Interviewer: How does the starting nanobody sit on this cytidine deaminase from Cytophagales?

Target: MKSLKLEIPLTSYATEAELPLDEQTLVEQARQATYKSYAPYSNFHVGAALLLEDGTIFTAGNQENAAFPSGSCAERSAVFYVGSNYPDKKIKAIAVLARPGTGDVFQAVSPCGNCRQSLLEYEHRQKQPIRLLMLQPKGGIIAMDSIADLLPVKFDADDLFGK

Starting nanobody: QVQLVESGGGLVQAGGSLRLSCAASGRTSDLLYMGWFRQAPGKERDIVAAIFWSRGITYYADSVKGRFTISRDNAKNTVYLQMNSLKPEDTAVYYCNALLSAPIYRPEDGSWGQGTQVTVSS

Co-folded model of the target and the binder:
């Protein structure tokens, strides 16, 4: 028997001011996207912003449903729109954050497993990492260099086709 | 749409200071950030500084850090650029820029001022 270890690198930025302008813009756009959330059942508003290689930004908020499985997270809403309408454009980064309740207090959130798998498909298709930006609970930003780092034993088209 | 009115440019000796201002009017409720770009003759327009409207977070290009300060007056929807320790290489047309929050943001969707000349003589 042999025990293996895998290390997942994270980058901590003490403030958003440490980010380049396009990433600061992306985080602020994700913040604004929380106000486009339809979350009458949870009152948990999630915003996502996708940065494309040409500087274009797409945003979405989560969309809940009375039949919970029929809802969509913010990340999936954004990435499916981009995948359908702009299939030839590479995604550079995604920012995700939450605004609980009715106030203007923003909270850290990580993509759910369903959203992780959805984002991974597009990272694999484009053959270029998608950078992830999230709030830290104590302020600042946590960044990951790739969506695959959220799925350390991942499943993609290479696994499906035996590559 | 947002209309931008710039002021404060001019001629100044090296080591001097200038303060630019830019007032926004029109649909300002959706402001994401306001900022300053500059364009020297024969060069591309480059970011100088920006301030994000809701939280007041600032961005500075490396070439101006420690010398320039961006600030805002929310009540007047106005952004200021205090330029200290000016150098001849700061000579450029300075443009005010505003970006609105939108479901789809394209770089060309930003609003721009007319530009104000800043000339730093030795």
């Amino acid at each position: 028997m042999k025990s293996l270890k895998l290390e997942i690198p994270l980058t901590s930025y003490a403030t958003e001011a440490e980010l380049p302008l396009d990433e600061q813009t992306l985080v602020e756009q994700a913040r604004q996207a929380t106000y486009k959330s339809y979350a009458p059942y949870s009152n948990f508003h999630v915003g996502a912003a996708l940065l494309l290689e040409d500087g274009t930004i797409f945003t979405a908020g989560n969309q809940e449903n009375a039949a919970f499985p029929s809802g969509s997270c913010a990340e999936r809403s954004a990435v499916f729109y981009v995948g359908s309408n702009y299939p030839d454009k590479k995604i550079k980064a995604i920012a995700v954050l939450a605004r609980p309740g009715t106030g203007d207090v923003f909270q850290a959130v990580s993509p759910c497993g369903n959203c992780r798998q959805s984002l991974l498909e597009y990272e694999h298709r484009q053959k270029q990492p998608i950078r992830l930006l999230m709030l830290q609970p104590k302020g600042g930003i946590i960044a990951m260099d790739s969506i695959a780092d959220l799925l350390p034993v991942k499943f993609d088209a290479d696994d499906l086709f035996g590559k | 749409q947002v209309q931008l009115v710039e002021s404060g440019g001019g001629l100044v000796q090296a080591g001097g200071s200038l303060r630019l201002s830019c007032a926004a009017s029109g649909r300002t409720s959706d402001l994401l950030y306001m900022g300053w770009f500059r364009q020297a003759p024969g060069k591309e327009r480059d970011i100088v500084a920006a301030i994000f409207w809701s939280r007041g977070i600032t961005y500075y290009a490396d070439s101006v850090k420690g010398r320039f300060t961006i600030s805002r007056d929310n009540a007047k929807n106005t952004v200021y650029l205090q330029m200290n320790s000016l150098k001849p290489e700061d000579t450029a047309v300075y443009y005010c820029n505003a970006l609105l929050s939108a479901p789809i943001y394209r770089p060309e969707d930003g609003s721009w001022g007319q530009g104000t000349q800043v000339t730093v003589s030795s």

Designer: Numbering each chain sequentially, the binder's Leu32 in CDR1 and Phe52 and Tyr59 in CDR2 lie along a target helix spanning Leu21 to Gln32. Its Arg55 forms a salt bridge with target Glu16, while CDR3 pairs backbone to backbone with a target strand at Ile57 and Thr59. All structures and outcomes here are computed predictions about the interface, not measurements.

Interviewer: What do Y33K, S54H and A102G do?

Designer: Together they are expected to help, and this variant becomes the parent. Where Tyr33 only grazed the target, Lys33 hydrogen-bonds to its Thr25. His54 trades a bond to target Glu28 for packing on Gln32. In CDR3, Gly102 gains a backbone bond to target Thr59 as Pro103 loses one, and the bond to target Gln29 passes from Ser101 to Leu100's backbone. Glycine may let the loop settle closer.

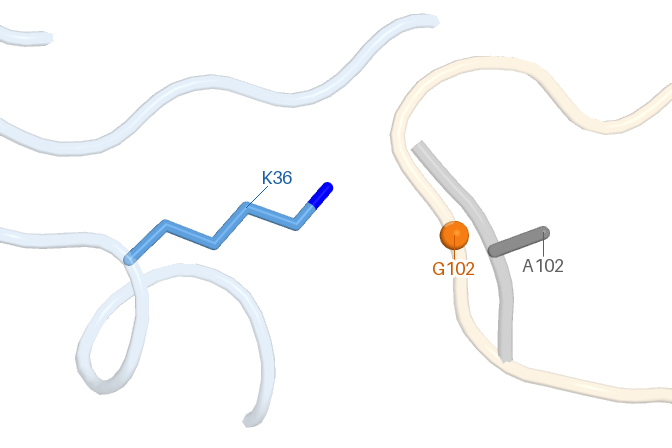
A102G near target Lys36, with old side chains gray, new ones orange and target residues blue. Throughout, dashed lines are the polar contacts of just the one model drawn; some don't hold up in repeat predictions, and the text doesn't count them.

Interviewer: And L32N, S101A and Y105H?

Designer: They are expected to hurt badly, leaving no reliable pose. In the parent, Leu32 rests on target Glu28 and Gln29, Ser101 on Gln32, and Tyr105 on Ile57. Smaller or more polar replacements may weaken that packing.

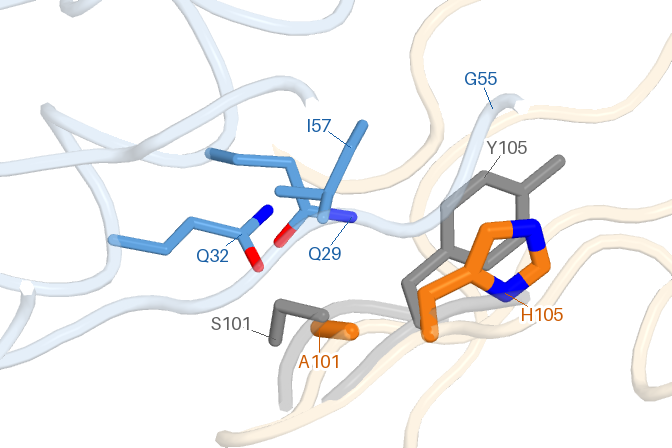
Y105H and S101A with target Gln29, Gln32, Gly55 and Ile57.

Interviewer: What about Y59T, Y105W and P107K?

Designer: A large loss of affinity is expected, and the binder's placement becomes uncertain. The changes remove Tyr59's ring from target Leu21, add bulk beside the target strand, and replace rigid Pro107 against target Gly55 with a flexible, charged residue. Any could be responsible.

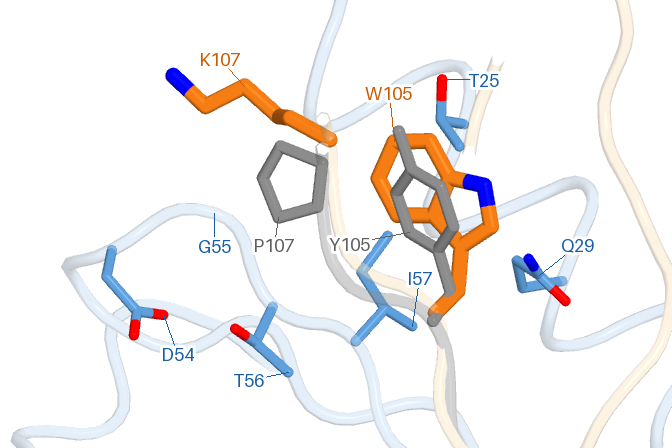
Y105W and P107K with target Asp54 through Ile57.

Interviewer: How do Y105R and E108D fare?

Designer: The pair is expected to enhance affinity and is carried forward. Arg105 keeps the backbone bond to target Ile57 without tyrosine's packing, so the ring seems dispensable. Neither Glu108 nor Asp108 makes steady contact. Gly102 gains a backbone bond to target Gln29, perhaps through a small loop adjustment.

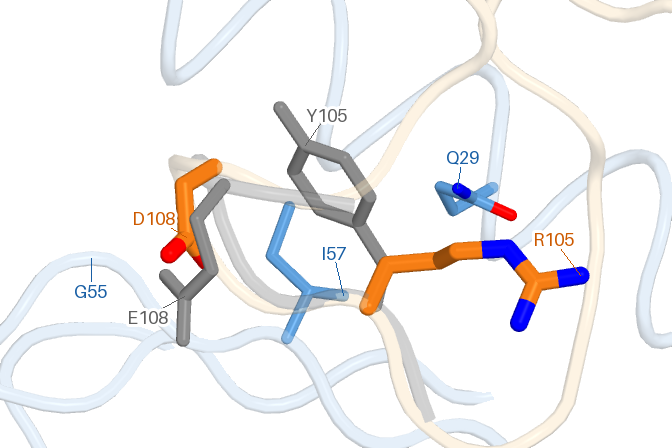
Y105R and E108D with target Gln29, Gly55 and Ile57.

Interviewer: Suppose we take F52T, L100T and S101H?

Designer: That is expected to hurt severely, with no dependable pose. The parent's Phe52 covers target Leu21, Gln24, Thr25 and Glu28, a patch threonine is probably too small to fill. The other changes could disturb CDR3 where it meets target Gln29 and Gln32.

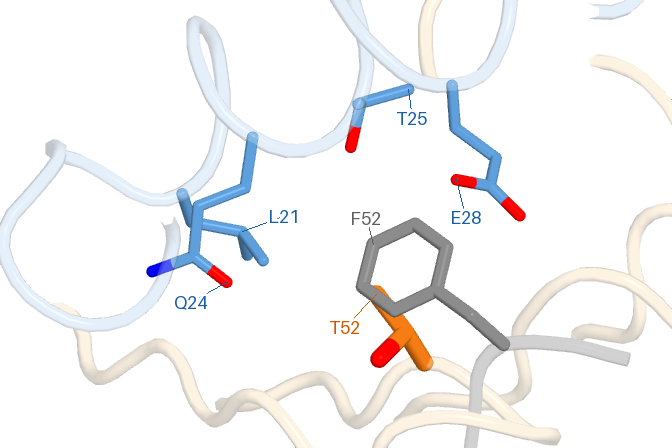
F52T with target Leu21, Gln24, Thr25 and Glu28.

Interviewer: What follows from Y59K, L100F and P103I?

Designer: They are expected to reduce affinity, so the parent stays. Lys59 still packs on target Leu21 and adds a bond to Leu19's backbone. Phe100 and Ile103 preserve the backbone bonds to target Gln29 and Thr59. The contacts don't explain this loss.

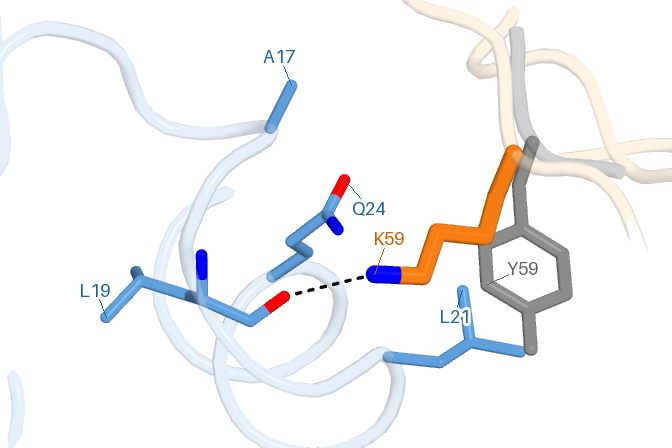
Y59K with target Ala17, Leu19, Leu21 and Gln24.

Interviewer: And F52V with Y59V?

Designer: This variant is expected to hurt greatly and has no trustworthy pose. Both CDR2 rings pack on target Leu21 in the parent. Valine is hydrophobic but short, suggesting that this patch needs reach as well as nonpolar character.

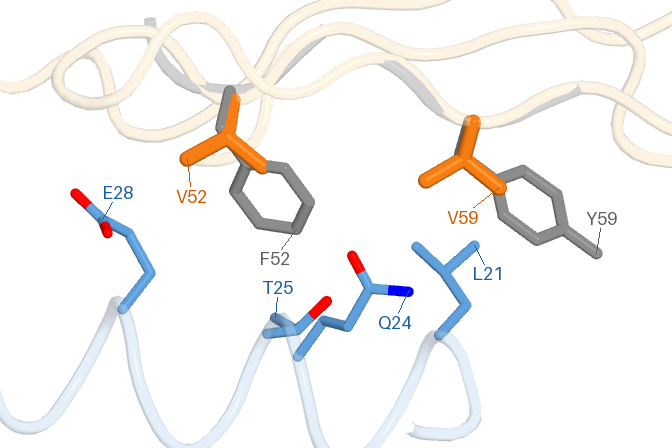
F52V and Y59V laid onto the parent's pose, with target Leu21, Gln24, Thr25 and Glu28.

Interviewer: Where do I57L, P103H and R105I lead?

Designer: They are expected to enhance affinity, giving a new parent. The binder's Ile57 only brushed target Gln24, whereas Leu57 packs on Glu16 and Ala17. His103 packs on and hydrogen-bonds to target Lys36, plausibly because histidine offers an acceptor that proline's side chain lacks. Ile105 adds packing on target Gln29 and Ile57. Both backbone bonds to the strand persist, and credit can't be divided among the three.

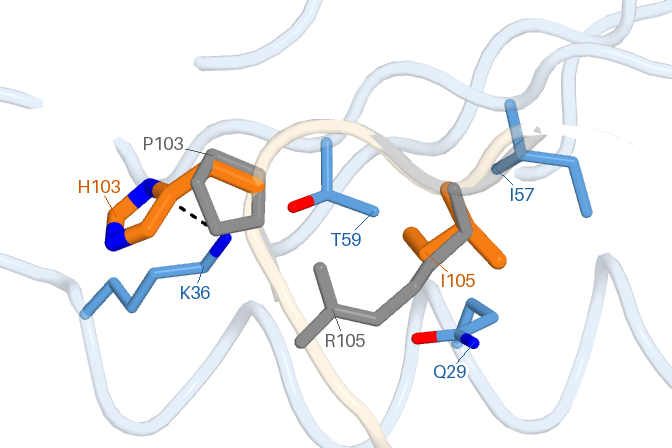
R105I and P103H with target Gln29, Lys36, Ile57 and Thr59.

Interviewer: What happens with L32P and G102S?

Designer: Affinity is expected to fall sharply. Pro32 leaves target Glu28 and Gln29 for Gln32. Ser102 retains glycine's backbone bonds to target Lys36 and Thr59 but drops the one to Gln29. Binder Arg55 also loses its contacts with target Glu16 and Arg31, suggesting a wider shift.

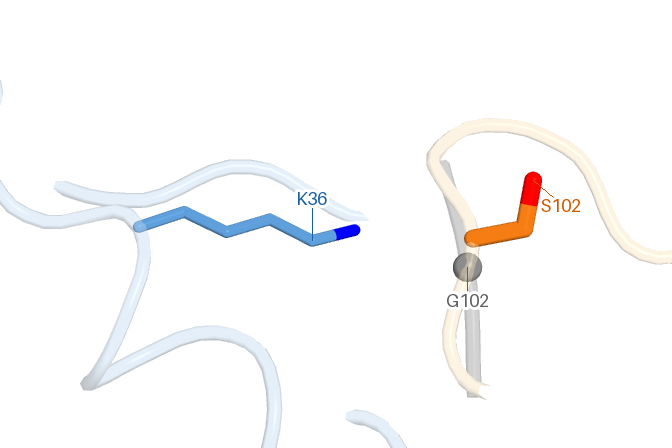
G102S with target Lys36.

Interviewer: How about F52Q and L99Q?

Designer: They are expected to hurt considerably. Of Phe52's partners on the target helix, Gln52 keeps only Glu28, while CDR3 position 99 barely reaches the target either way. Losing the broad nonpolar ring is the likelier cause.

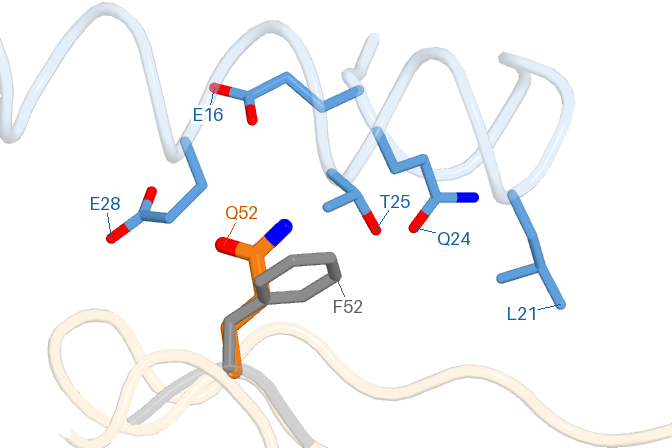
F52Q with target Glu16, Leu21, Gln24, Thr25 and Glu28.

Interviewer: And S101T with G102L?

Designer: These are expected to reduce affinity steeply. Thr101 packs on target Gln32 as serine does, but Leu102 loses glycine's backbone bonds to target Gln29, Lys36 and Thr59. Leu100's bond to Gln29 goes too. A bulky side chain probably holds the loop away.

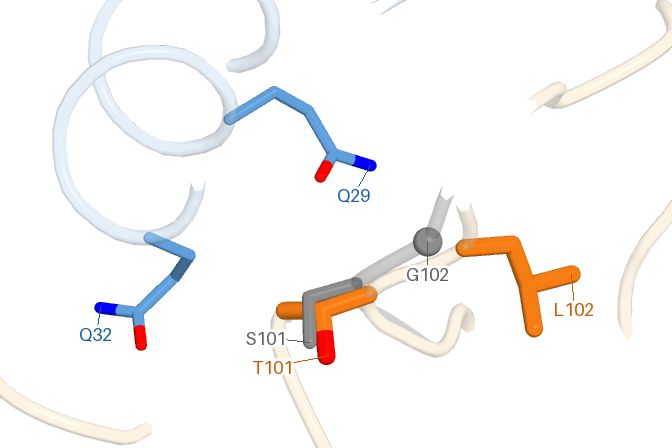
G102L and S101T with target Gln29 and Gln32.

Interviewer: What do L57F, Y59L and L99F give?

Designer: They are expected to hurt heavily, and no convincing pose emerges. Phenylalanine may crowd Leu57's place against target Glu16 and Ala17, or the margin of the interface at 99. Leucine may also cover target Leu21 less well than Tyr59.

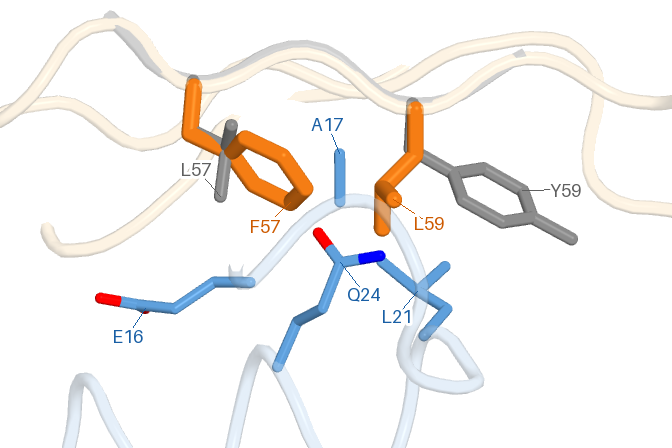
L57F and Y59L laid onto the parent's pose, with target Glu16, Ala17, Leu21 and Gln24.

Interviewer: Consider R55K, L100I and H103F.

Designer: That combination is expected to hurt. Lys55 keeps the salt bridge to target Glu16 and remains near the like-charged Arg31, but no longer packs on it. Ile100 keeps the backbone bond to target Gln29. Phe103 packs on target Tyr81 but gives up Lys36, having no side-chain hydrogen-bond acceptor.

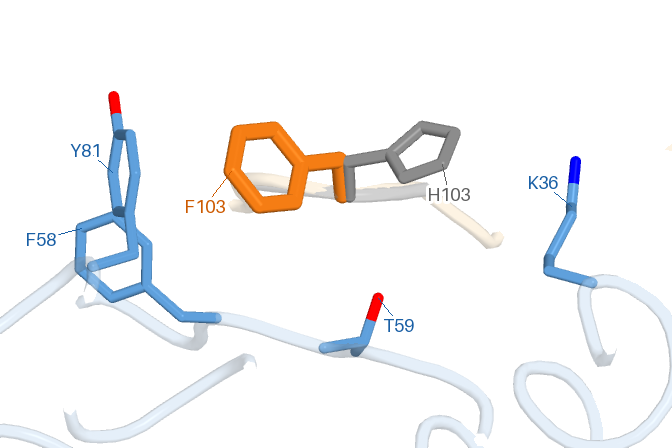
H103F with target Lys36, Phe58, Thr59 and Tyr81.

Interviewer: What about L32W, R55E and L99D?

Designer: They are expected to reduce affinity drastically, with the pose unresolved. Tryptophan may be too large for Leu32's spot on the target helix. Glu55 reverses the charge that pairs with target Glu16, and Asp99 puts another acid near an already acidic face.

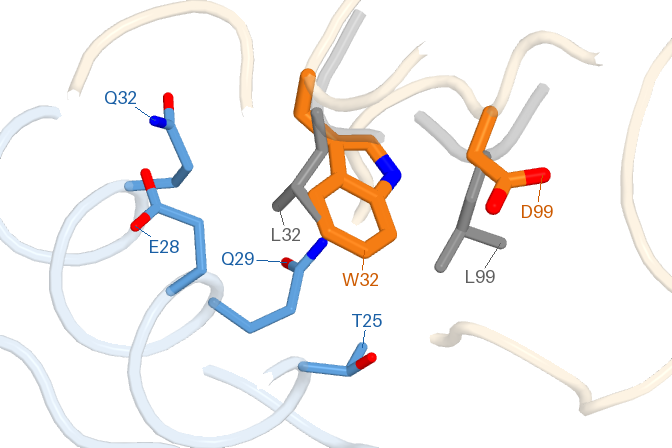
L32W and L99D with target Thr25, Glu28, Gln29 and Gln32.

Interviewer: And R55E with L99A and H103F?

Designer: This variant is expected to hurt. Glu55 exchanges the bridge to target Glu16 for one to Arg31, but sits against the like-charged Glu28. Ala99 loses its faint contact, and Phe103 again swaps target Lys36 for Tyr81. His54 gains packing on target Gln32, yet Gly102's bond to Gln29 and Ile104's packing on Tyr81 disappear.

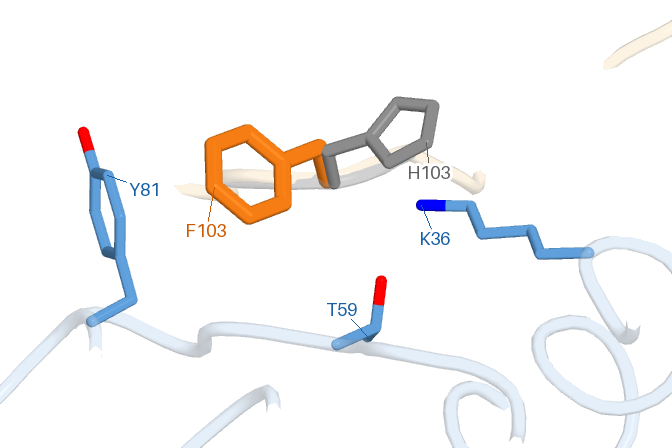
H103F with target Lys36, Thr59 and Tyr81.

Interviewer: Which design comes out best?

Designer: The parent carrying Y33K, S54H, I57L, A102G, P103H, Y105I and E108D. It is expected to enhance affinity greatly over the start, and its interface is confidently predicted.

Final nanobody: QVQLVESGGGLVQAGGSLRLSCAASGRTSDLLKMGWFRQAPGKERDIVAAIFWHRGLTYYADSVKGRFTISRDNAKNTVYLQMNSLKPEDTAVYYCNALLSGHIIRPDDGSWGQGTQVTVSS

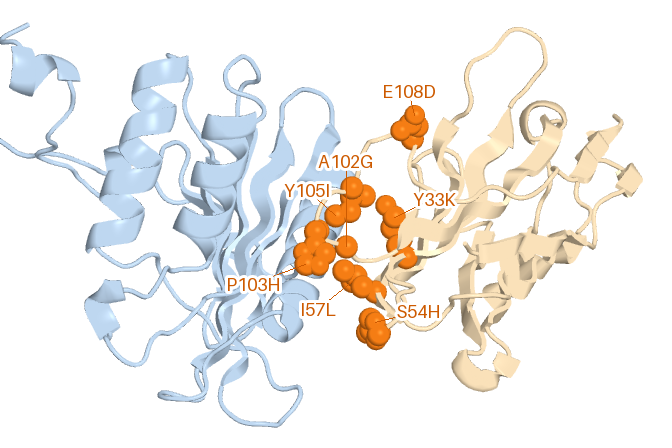
The whole final complex, target pale blue and binder pale orange, with side chains that differ from the start as orange spheres.

Interviewer: So what does this target want from a binder?

Designer: Along the target's helices, the predictions favor aromatic rings at binder positions 52 and 59 over Leu21, and medium-sized nonpolar leucines at 32 and 57. They also favor Lys33 bonding to target Thr25 and Arg55 pairing with target Glu16.

In CDR3, they favor glycine at 102 for close backbone bonding, histidine at 103 for target Lys36, and nonpolar Ile104, Ile105 and Pro107 along the strand, with backbone pairing to target Ile57 and Thr59 intact.

They argue against shrinking the CDR2 rings, adding bulk at 102, putting an acid at 55, or giving up the Lys36 bond. Since changes always come in groups, each single-position preference remains an inference.